The target was a polyketide biosynthesis acyl carrier protein from Actinomycetes, and the binder was a 122-residue nanobody.

Target sequence: MNQVEQAVRAAIVEILPDLPAAEITRDKSLRDLGADSVDRVEIISLLLHRLERAEPISNFAHIPDIGALIEHLSRGNS

Starting nanobody: QVQLQESGGGLVQAGGSLRLSCAASGNTGNISASGWYRQAPGKERELVAGITSIGIIVYADSVKGRFTISRDNAKNTVYLQMNSLKPEDTAVYYCAVRVWYYGGGSTTKRYWGQGTQVTVSS

Co-folded model of the target and the binder:
Amino acid sequence: MNQVEQAVRAAIVEILPDLPAAEITRDKSLRDLGADSVDRVEIISLLLHRLERAEPISNFAHIPDIGALIEHLSRGNS
Amino acid sequence: QVQLQESGGGLVQAGGSLRLSCAASGNTGNISASGWYRQAPGKERELVAGITSIGIIVYADSVKGRFTISRDNAKNTVYLQMNSLKPEDTAVYYCAVRVWYYGGGSTTKRYWGQGTQVTVSS
């Protein structure tokens, strides 16, 4: 598991601590995992902080699932 | 431990307005998000509006343009101004906050208020 995927999984579990880690699969969205809109903003904000990225949260508005989120965060800064 | 005190609910005619307040007390140093949720009888609880510590605001589609969330950090209080109320807005409204507790093994915890009834008559 690469550094970005590890960070994504950790951020989700921190914001949704009752979520079993096994439920976090690449084909699911944050909404599928039970994250409301505030939870999703908090997860993204935590990721941007921890991965030291300086992009707007709006870049994430159309990311459909966790796999796409990992891929987006694995690319260099735009 | 954080305690939340909600106020401002009540009965109002359709088209009317209410302002809800939620004052947080206790160990409130690191509130990362505050929000208002509602639950009507027989329905799931839903997010109505939220605001994060960095100032990002979200609204449910059903309330956009009618409801406004705001906060006063000095008072640790979050507000929901509800205008143009409709009978479908009738619900128990809950305040919630997420608090970060630091240390080497930092965790978060979400706290909920007891709820305040909002009833909108037709």

The site was largely helical. It combined the acidic target residues Glu14, Asp36, Asp39 and Glu42 with Ser37 and the nonpolar Ile15, Val38, Val41, Leu46 and Ile57. Numbering is sequential along each chain and follows no antibody scheme. All structures and changes in binding were computed, not measured. Each variant was made from the best design so far, called the template.

## Variant 1: R110V

Arg110 in the binder's CDR3 formed a salt bridge with target Asp39. The R110V variant was expected to bind on par with the template, which was kept. Valine made no steady target contact, suggesting that this salt bridge contributed little on balance.

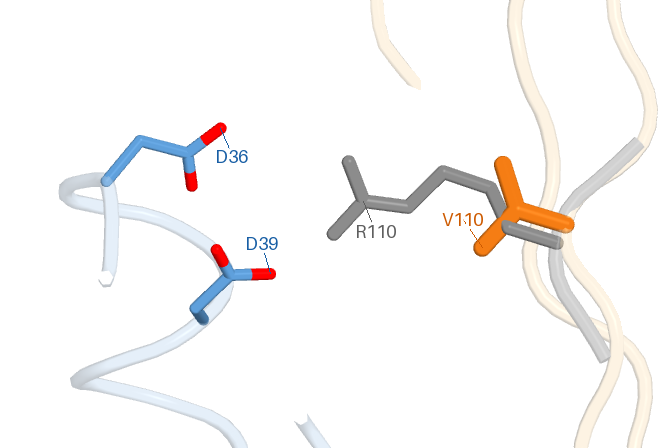
R110V beside target Asp36 and Asp39, with the old side chain in gray, the new one in orange and target residues in blue. Each close-up shows one of several predicted models, with close polar atoms joined by dashes; the text counts only contacts that most of the models share.

## Variant 2: W100Y

Trp100 in CDR3 rested against target Glu14, Ile15 and Leu46. With W100Y in place, predicted binding was weaker than for the template. Tyrosine still reached the two nonpolar residues but lost Glu14, so its smaller ring probably covered the patch less completely than the indole.

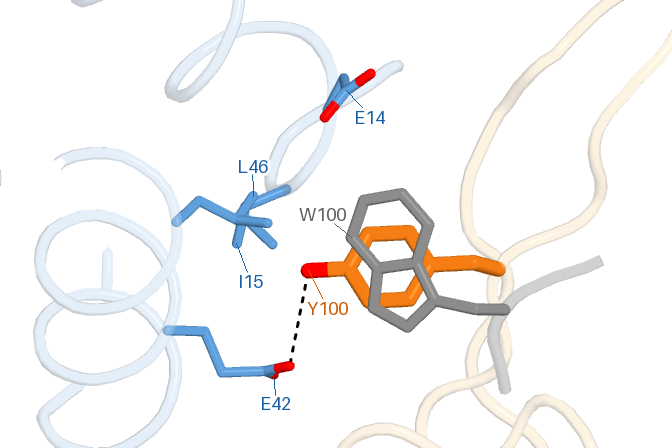
W100Y with target Glu14, Ile15, Glu42 and Leu46.

## Variant 3: R110I

R110I replaced the binder arginine paired with target Asp39 by isoleucine. The variant was predicted to bind worse and was dropped. Ile110 had no steady partner, although binder Ile54 gained contact with target Ile57. Valine had lost the same salt bridge without penalty, so the contacts did not explain the difference.

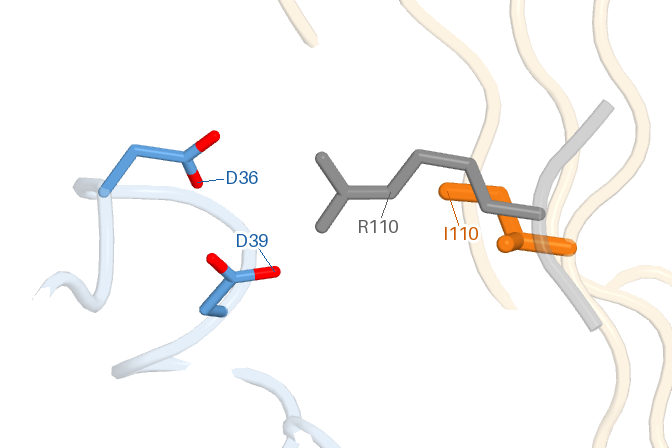
R110I with target Asp36 and Asp39.

## Variant 4: R98K

Arg98 in CDR3 formed salt bridges with target Asp39 and Glu42, touched target Ile15 and hydrogen-bonded to its backbone. The R98K mutant showed enhanced binding in the prediction and became the template.

Lysine kept both salt bridges and lay against Glu42, leaving the Ile15 backbone to bond with binder Thr108. Target Glu14 gained a backbone-to-backbone hydrogen bond with Thr108 and contact with binder Ser106, while binder Thr52 eased away from target Val41. The smaller cation may have let CDR3 settle closer to the target.

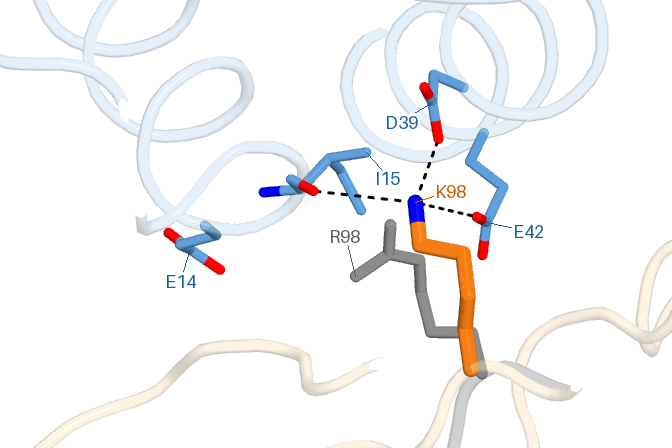
R98K with target Glu14, Ile15, Asp39 and Glu42.

## Variant 5: V58Y

Val58 in CDR2 lay against target Ser37 and Val38. Compared with the template, V58Y was predicted to reduce affinity sharply. No reliable binding arrangement emerged, possibly because an aromatic ring could not fit the space occupied by valine.

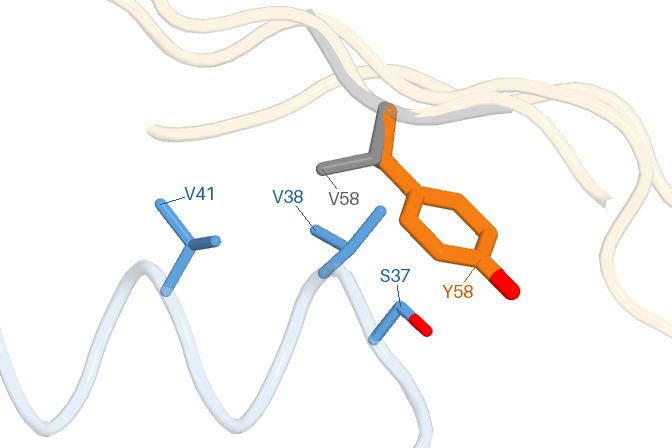
V58Y laid onto the template's pose, with target Ser37, Val38 and Val41.

## Variant 6: A33V and K98R

A33V enlarged a CDR1 alanine touching target Glu42, and K98R reverted the lysine paired with target Asp39 and Glu42. Introduced into the template, the substitutions greatly loosened modelled binding. The nanobody could not be placed with confidence. Because the starting design had accommodated Arg98, the branched valine was the likelier cause of so large a loss.

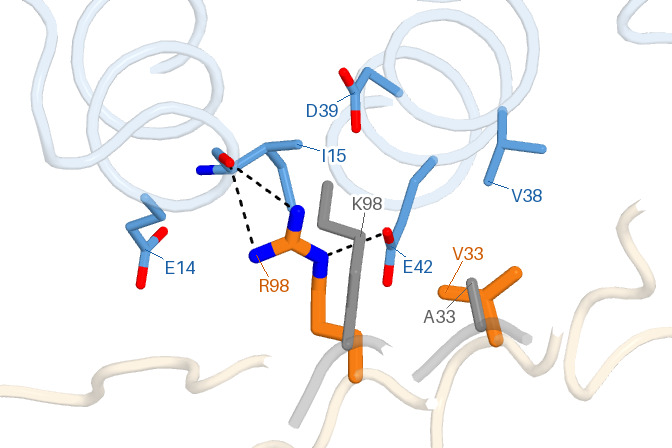
K98R and A33V with target Glu14, Ile15, Val38, Asp39 and Glu42.

## Variant 7: W100H

Binder Trp100 still covered target Glu14, Ile15 and Leu46. The W100H variant was expected to bind more weakly than the template. Histidine touched and hydrogen-bonded to Glu14 but left both nonpolar residues. Binder Ala33 also lost target Glu42, and binder Thr108 its bond to the Ile15 backbone. A new polar contact apparently could not replace the indole's broad coverage.

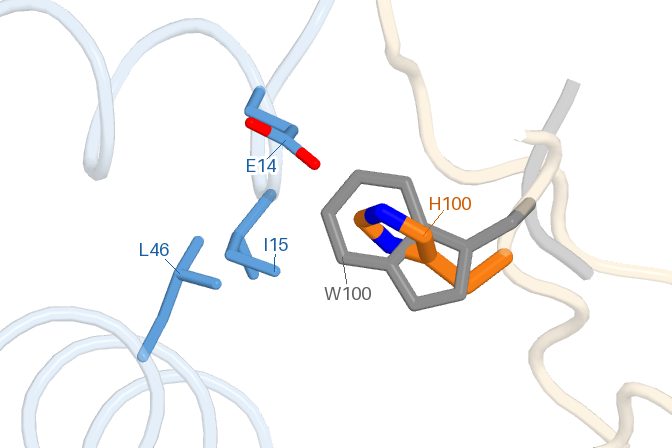
W100H with target Glu14, Ile15 and Leu46.

## Variant 8: I56P and K98P

Ile56 in CDR2 touched target Val41, while binder Lys98 paired with target Asp39 and Glu42. With I56P and K98P in place, computed binding was far weaker than for the template, and no dependable complex was obtained. Proline carries no charge and restricts the backbone, so lost salt bridges, distorted loops or both could have been responsible.

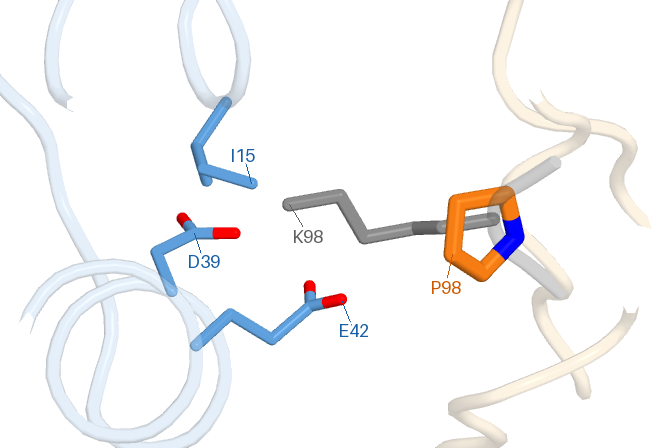
K98P laid onto the template's pose, with target Ile15, Asp39 and Glu42.

## Variant 9: A33T and S106T

Threonine replaced both binder Ala33, which touched target Glu42, and Ser106 in CDR3, which touched target Glu14. The variant was set aside as a poorer predicted binder.

Thr33 contacted target Val38 and Glu42, whereas Thr106 only grazed Glu14. Glu42 gained hydrogen bonds to binder Ser53 but lost its bond to binder Ser32 and its salt bridge and packing with binder Lys98. Binder Thr52 regained target Val41. The rearrangement around Glu42 may have been costly, but neither substitution was tested alone.

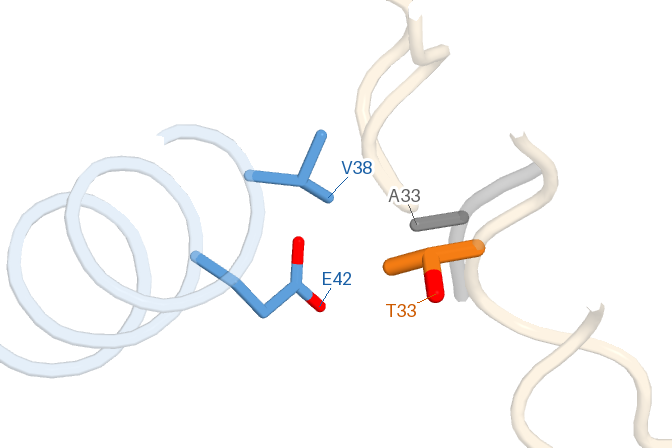
A33T with target Val38 and Glu42.

## Variant 10: S32D and A33V

In CDR1, Ser32 hydrogen-bonded to target Glu42 and Ala33 sat against it. The S32D/A33V mutant had greatly diminished predicted binding, and its position on the target was uncertain. Aspartate could have repelled the glutamate, and valine could have crowded it.

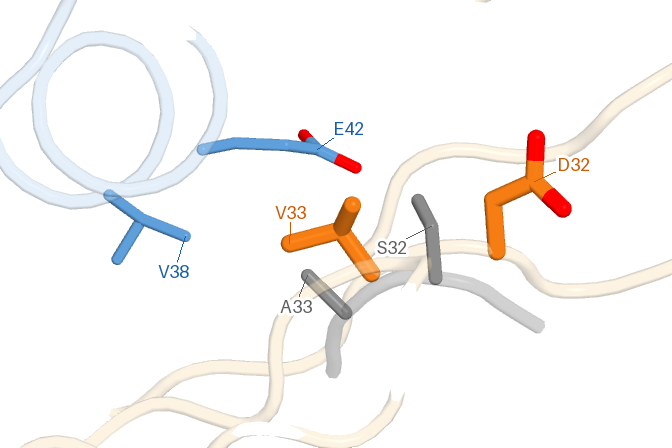
A33V and S32D with target Val38 and Glu42.

## Variant 11: I54V and I56L

In CDR2, Ile54 brushed target Ser45 and Ile56 rested on target Val41. Together, I54V and I56L were predicted to reduce affinity relative to the template. Val54 had no steady contact, while Leu56 kept Val41 and added target Ile57. These small shifts did not clearly explain the loss or assign it to either substitution.

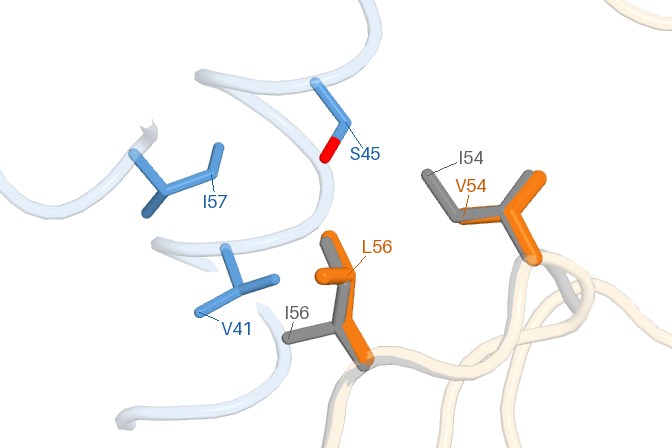
I56L and I54V with target Val41, Ser45 and Ile57.

## Variant 12: A33N

A33N placed an amide side chain where the binder's methyl group met target Glu42. Built into the template, it severely loosened computed binding, leaving no trustworthy pose. Asparagine can donate hydrogen bonds to a carboxylate, but there was probably too little room, consistent with the variants carrying valine or threonine here.

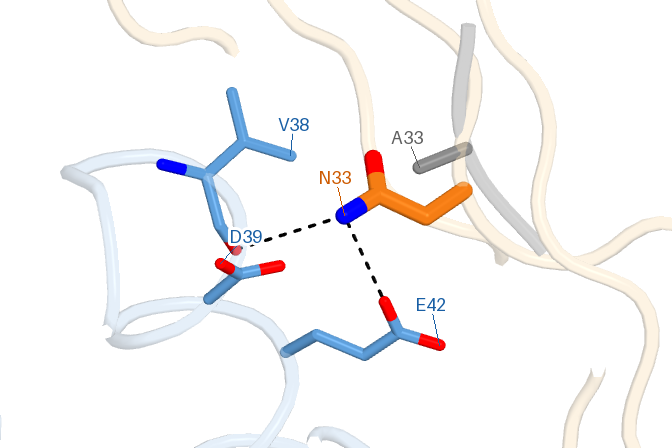
A33N with target Val38, Asp39 and Glu42.

## Variant 13: Y102F and G103E

Neither Tyr102 nor Gly103 in CDR3 made steady contact with the target. The Y102F/G103E variant was expected to bind more strongly than the template, and both substitutions were carried forward.

The new residues also lacked steady partners. Binder Ser106 switched from packing against target Glu14 to hydrogen bonding with it, and binder Lys98 lost its packing against target Glu42 but kept the salt bridge. A change in loop shape or flexibility was plausible, although the contacts gave no direct explanation.

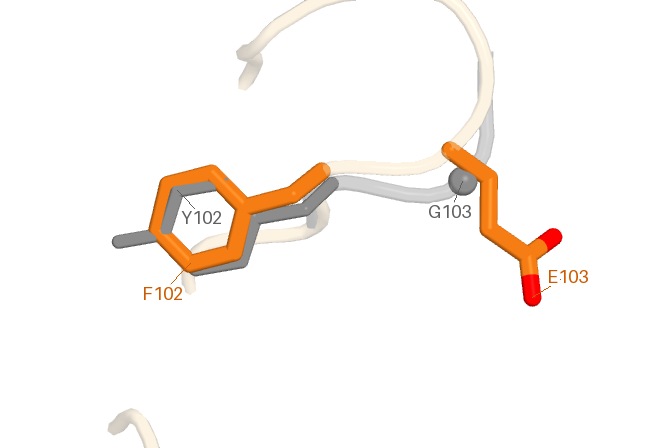
Y102F and G103E, with no target residue close enough to be drawn.

## Variant 14: S106P

Binder Ser106 now hydrogen-bonded to target Glu14. With S106P in place, modelled binding was stronger, and the variant became the template. Proline gave up the hydrogen bond and laid its ring against Glu14. It may have stiffened CDR3 in a shape suited to the site.

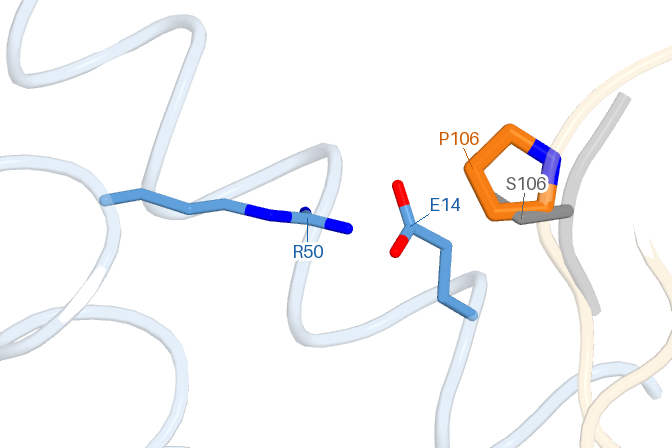
S106P with target Glu14 and Arg50.

## Variant 15: G50R

Gly50 in CDR2 made only glancing contact with target Val38. The G50R variant was predicted to bind far worse and was discarded. No well-defined complex resulted. Although positive charge might suit the nearby target Asp36 and Asp39, this position probably lacked space for a long side chain.

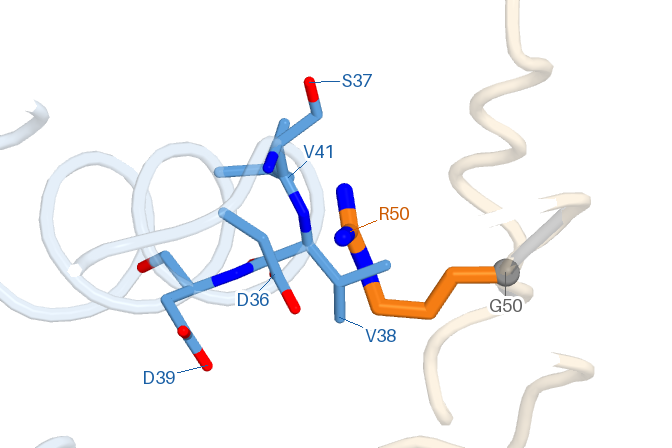
G50R laid onto the template's pose, with target Asp36, Ser37, Val38, Asp39 and Val41.

## Variant 16: R110K

In this template, binder Arg110 formed salt bridges with target Asp36 and Asp39. The R110K mutant preserved predicted binding, and arginine was retained. Lysine paired with Asp36 alone. As with R110V, the link from this position to Asp39 appeared dispensable.

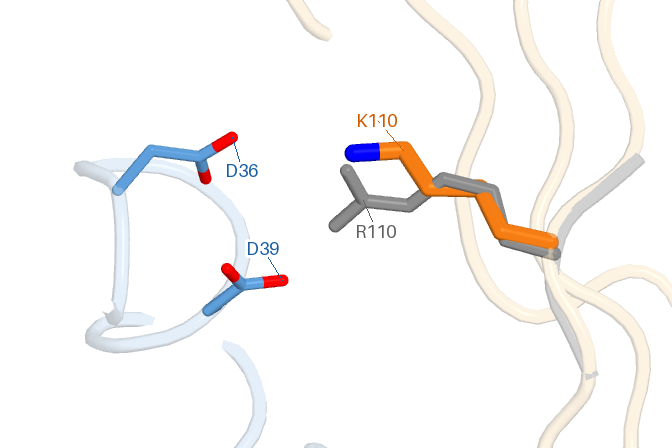
R110K with target Asp36 and Asp39.

## Variant 17: S32R and I56V

Binder Ser32 hydrogen-bonded to target Glu42, and binder Ile56 touched target Val41. Compared with the template, S32R with I56V was predicted to reduce affinity greatly. The binding geometry was unresolved. Arginine may have been too bulky despite its complementary charge, or valine too short; their effects were not separated.

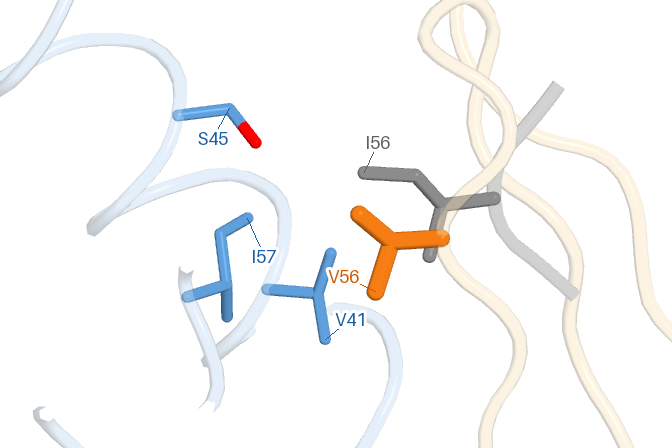
I56V with target Val41, Ser45 and Ile57.

## Variant 18: V58M

V58M lengthened the CDR2 side chain lying against target Ser37 and Val38. Engineered into the template, it loosened predicted binding. Methionine kept both contacts and reached target Val41, and binder Lys98 gained a hydrogen bond to the target Ile15 backbone. The added contacts did not account for the loss, but alongside V58Y the result suggested a preference for a compact residue.

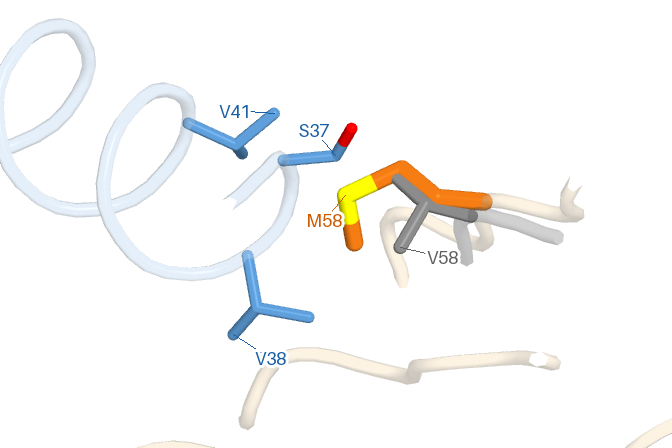
V58M with target Ser37, Val38 and Val41.

## Variant 19: T52S

Thr52 in CDR2 only skimmed target Val41 and Glu42. The T52S variant was expected to bind about as well as the template and was not adopted. Ser52 settled against Val41, and binder Leu47 reached target Asp36. Glu42 gained hydrogen bonds to binder Ser53 while losing its bond to binder Ser32 and its salt bridge to binder Lys98. These changes may have offset one another.

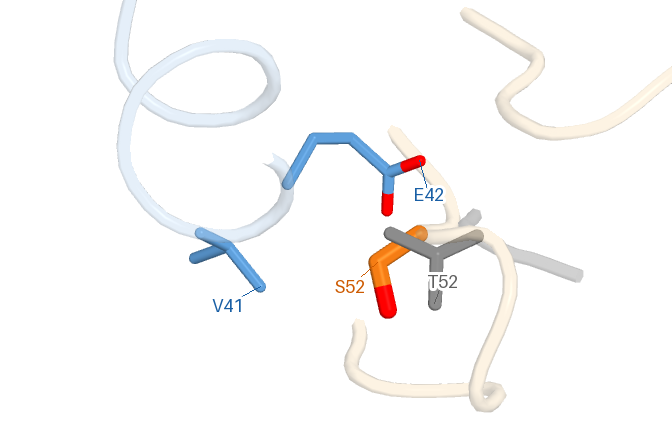
T52S with target Val41 and Glu42.

## The resulting design

The best design carried R98K, Y102F, G103E and S106P. It was predicted to bind far better than the starting nanobody, and its interface was modelled with confidence.

Final sequence: QVQLQESGGGLVQAGGSLRLSCAASGNTGNISASGWYRQAPGKERELVAGITSIGIIVYADSVKGRFTISRDNAKNTVYLQMNSLKPEDTAVYYCAVKVWYFEGGPTTKRYWGQGTQVTVSS

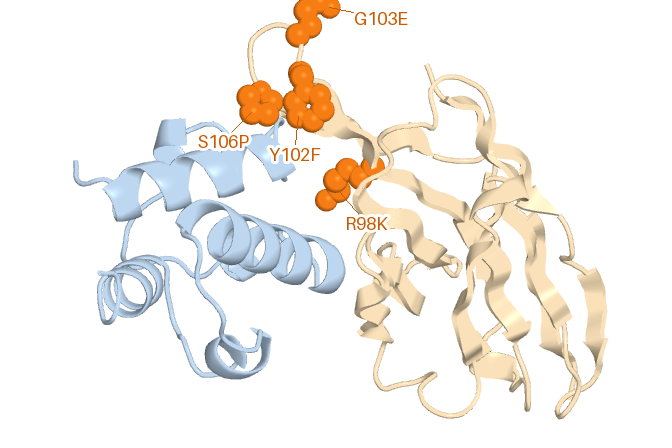
The whole final complex, with the target in pale blue, the binder in pale orange and side chains that differ from the start as orange spheres.

In the binder's CDR3, the predictions favored lysine over arginine at position 98, paired with target Asp39 and Glu42, and tryptophan at 100, spanning target Glu14, Ile15 and Leu46. Binder Pro106 rested against Glu14, and binder Thr108 hydrogen-bonded to the target backbone at Glu14 and Ile15. Binder Phe102 and Glu103 were favored as a pair despite making no steady contact. Position 110 accepted arginine, lysine or valine, though not isoleucine.

Elsewhere on the binder, the predictions favored keeping the small Ser32 and Ala33 at target Glu42, Gly50 near target Val38, the aliphatic Ile56 on target Val41 and the compact Val58 on target Ser37 and Val38. Framework Tyr37 bonded to target Asp36 and framework Leu47 touched target Ser37 and Val38, but neither was varied. The predictions argued against added bulk at binder positions 33, 50 and 58, smaller rings at 100 and, from paired substitutions only, charge at 32 or prolines at 56 and 98. On this acidic site, positive charge appeared useful only where the side chain also fitted.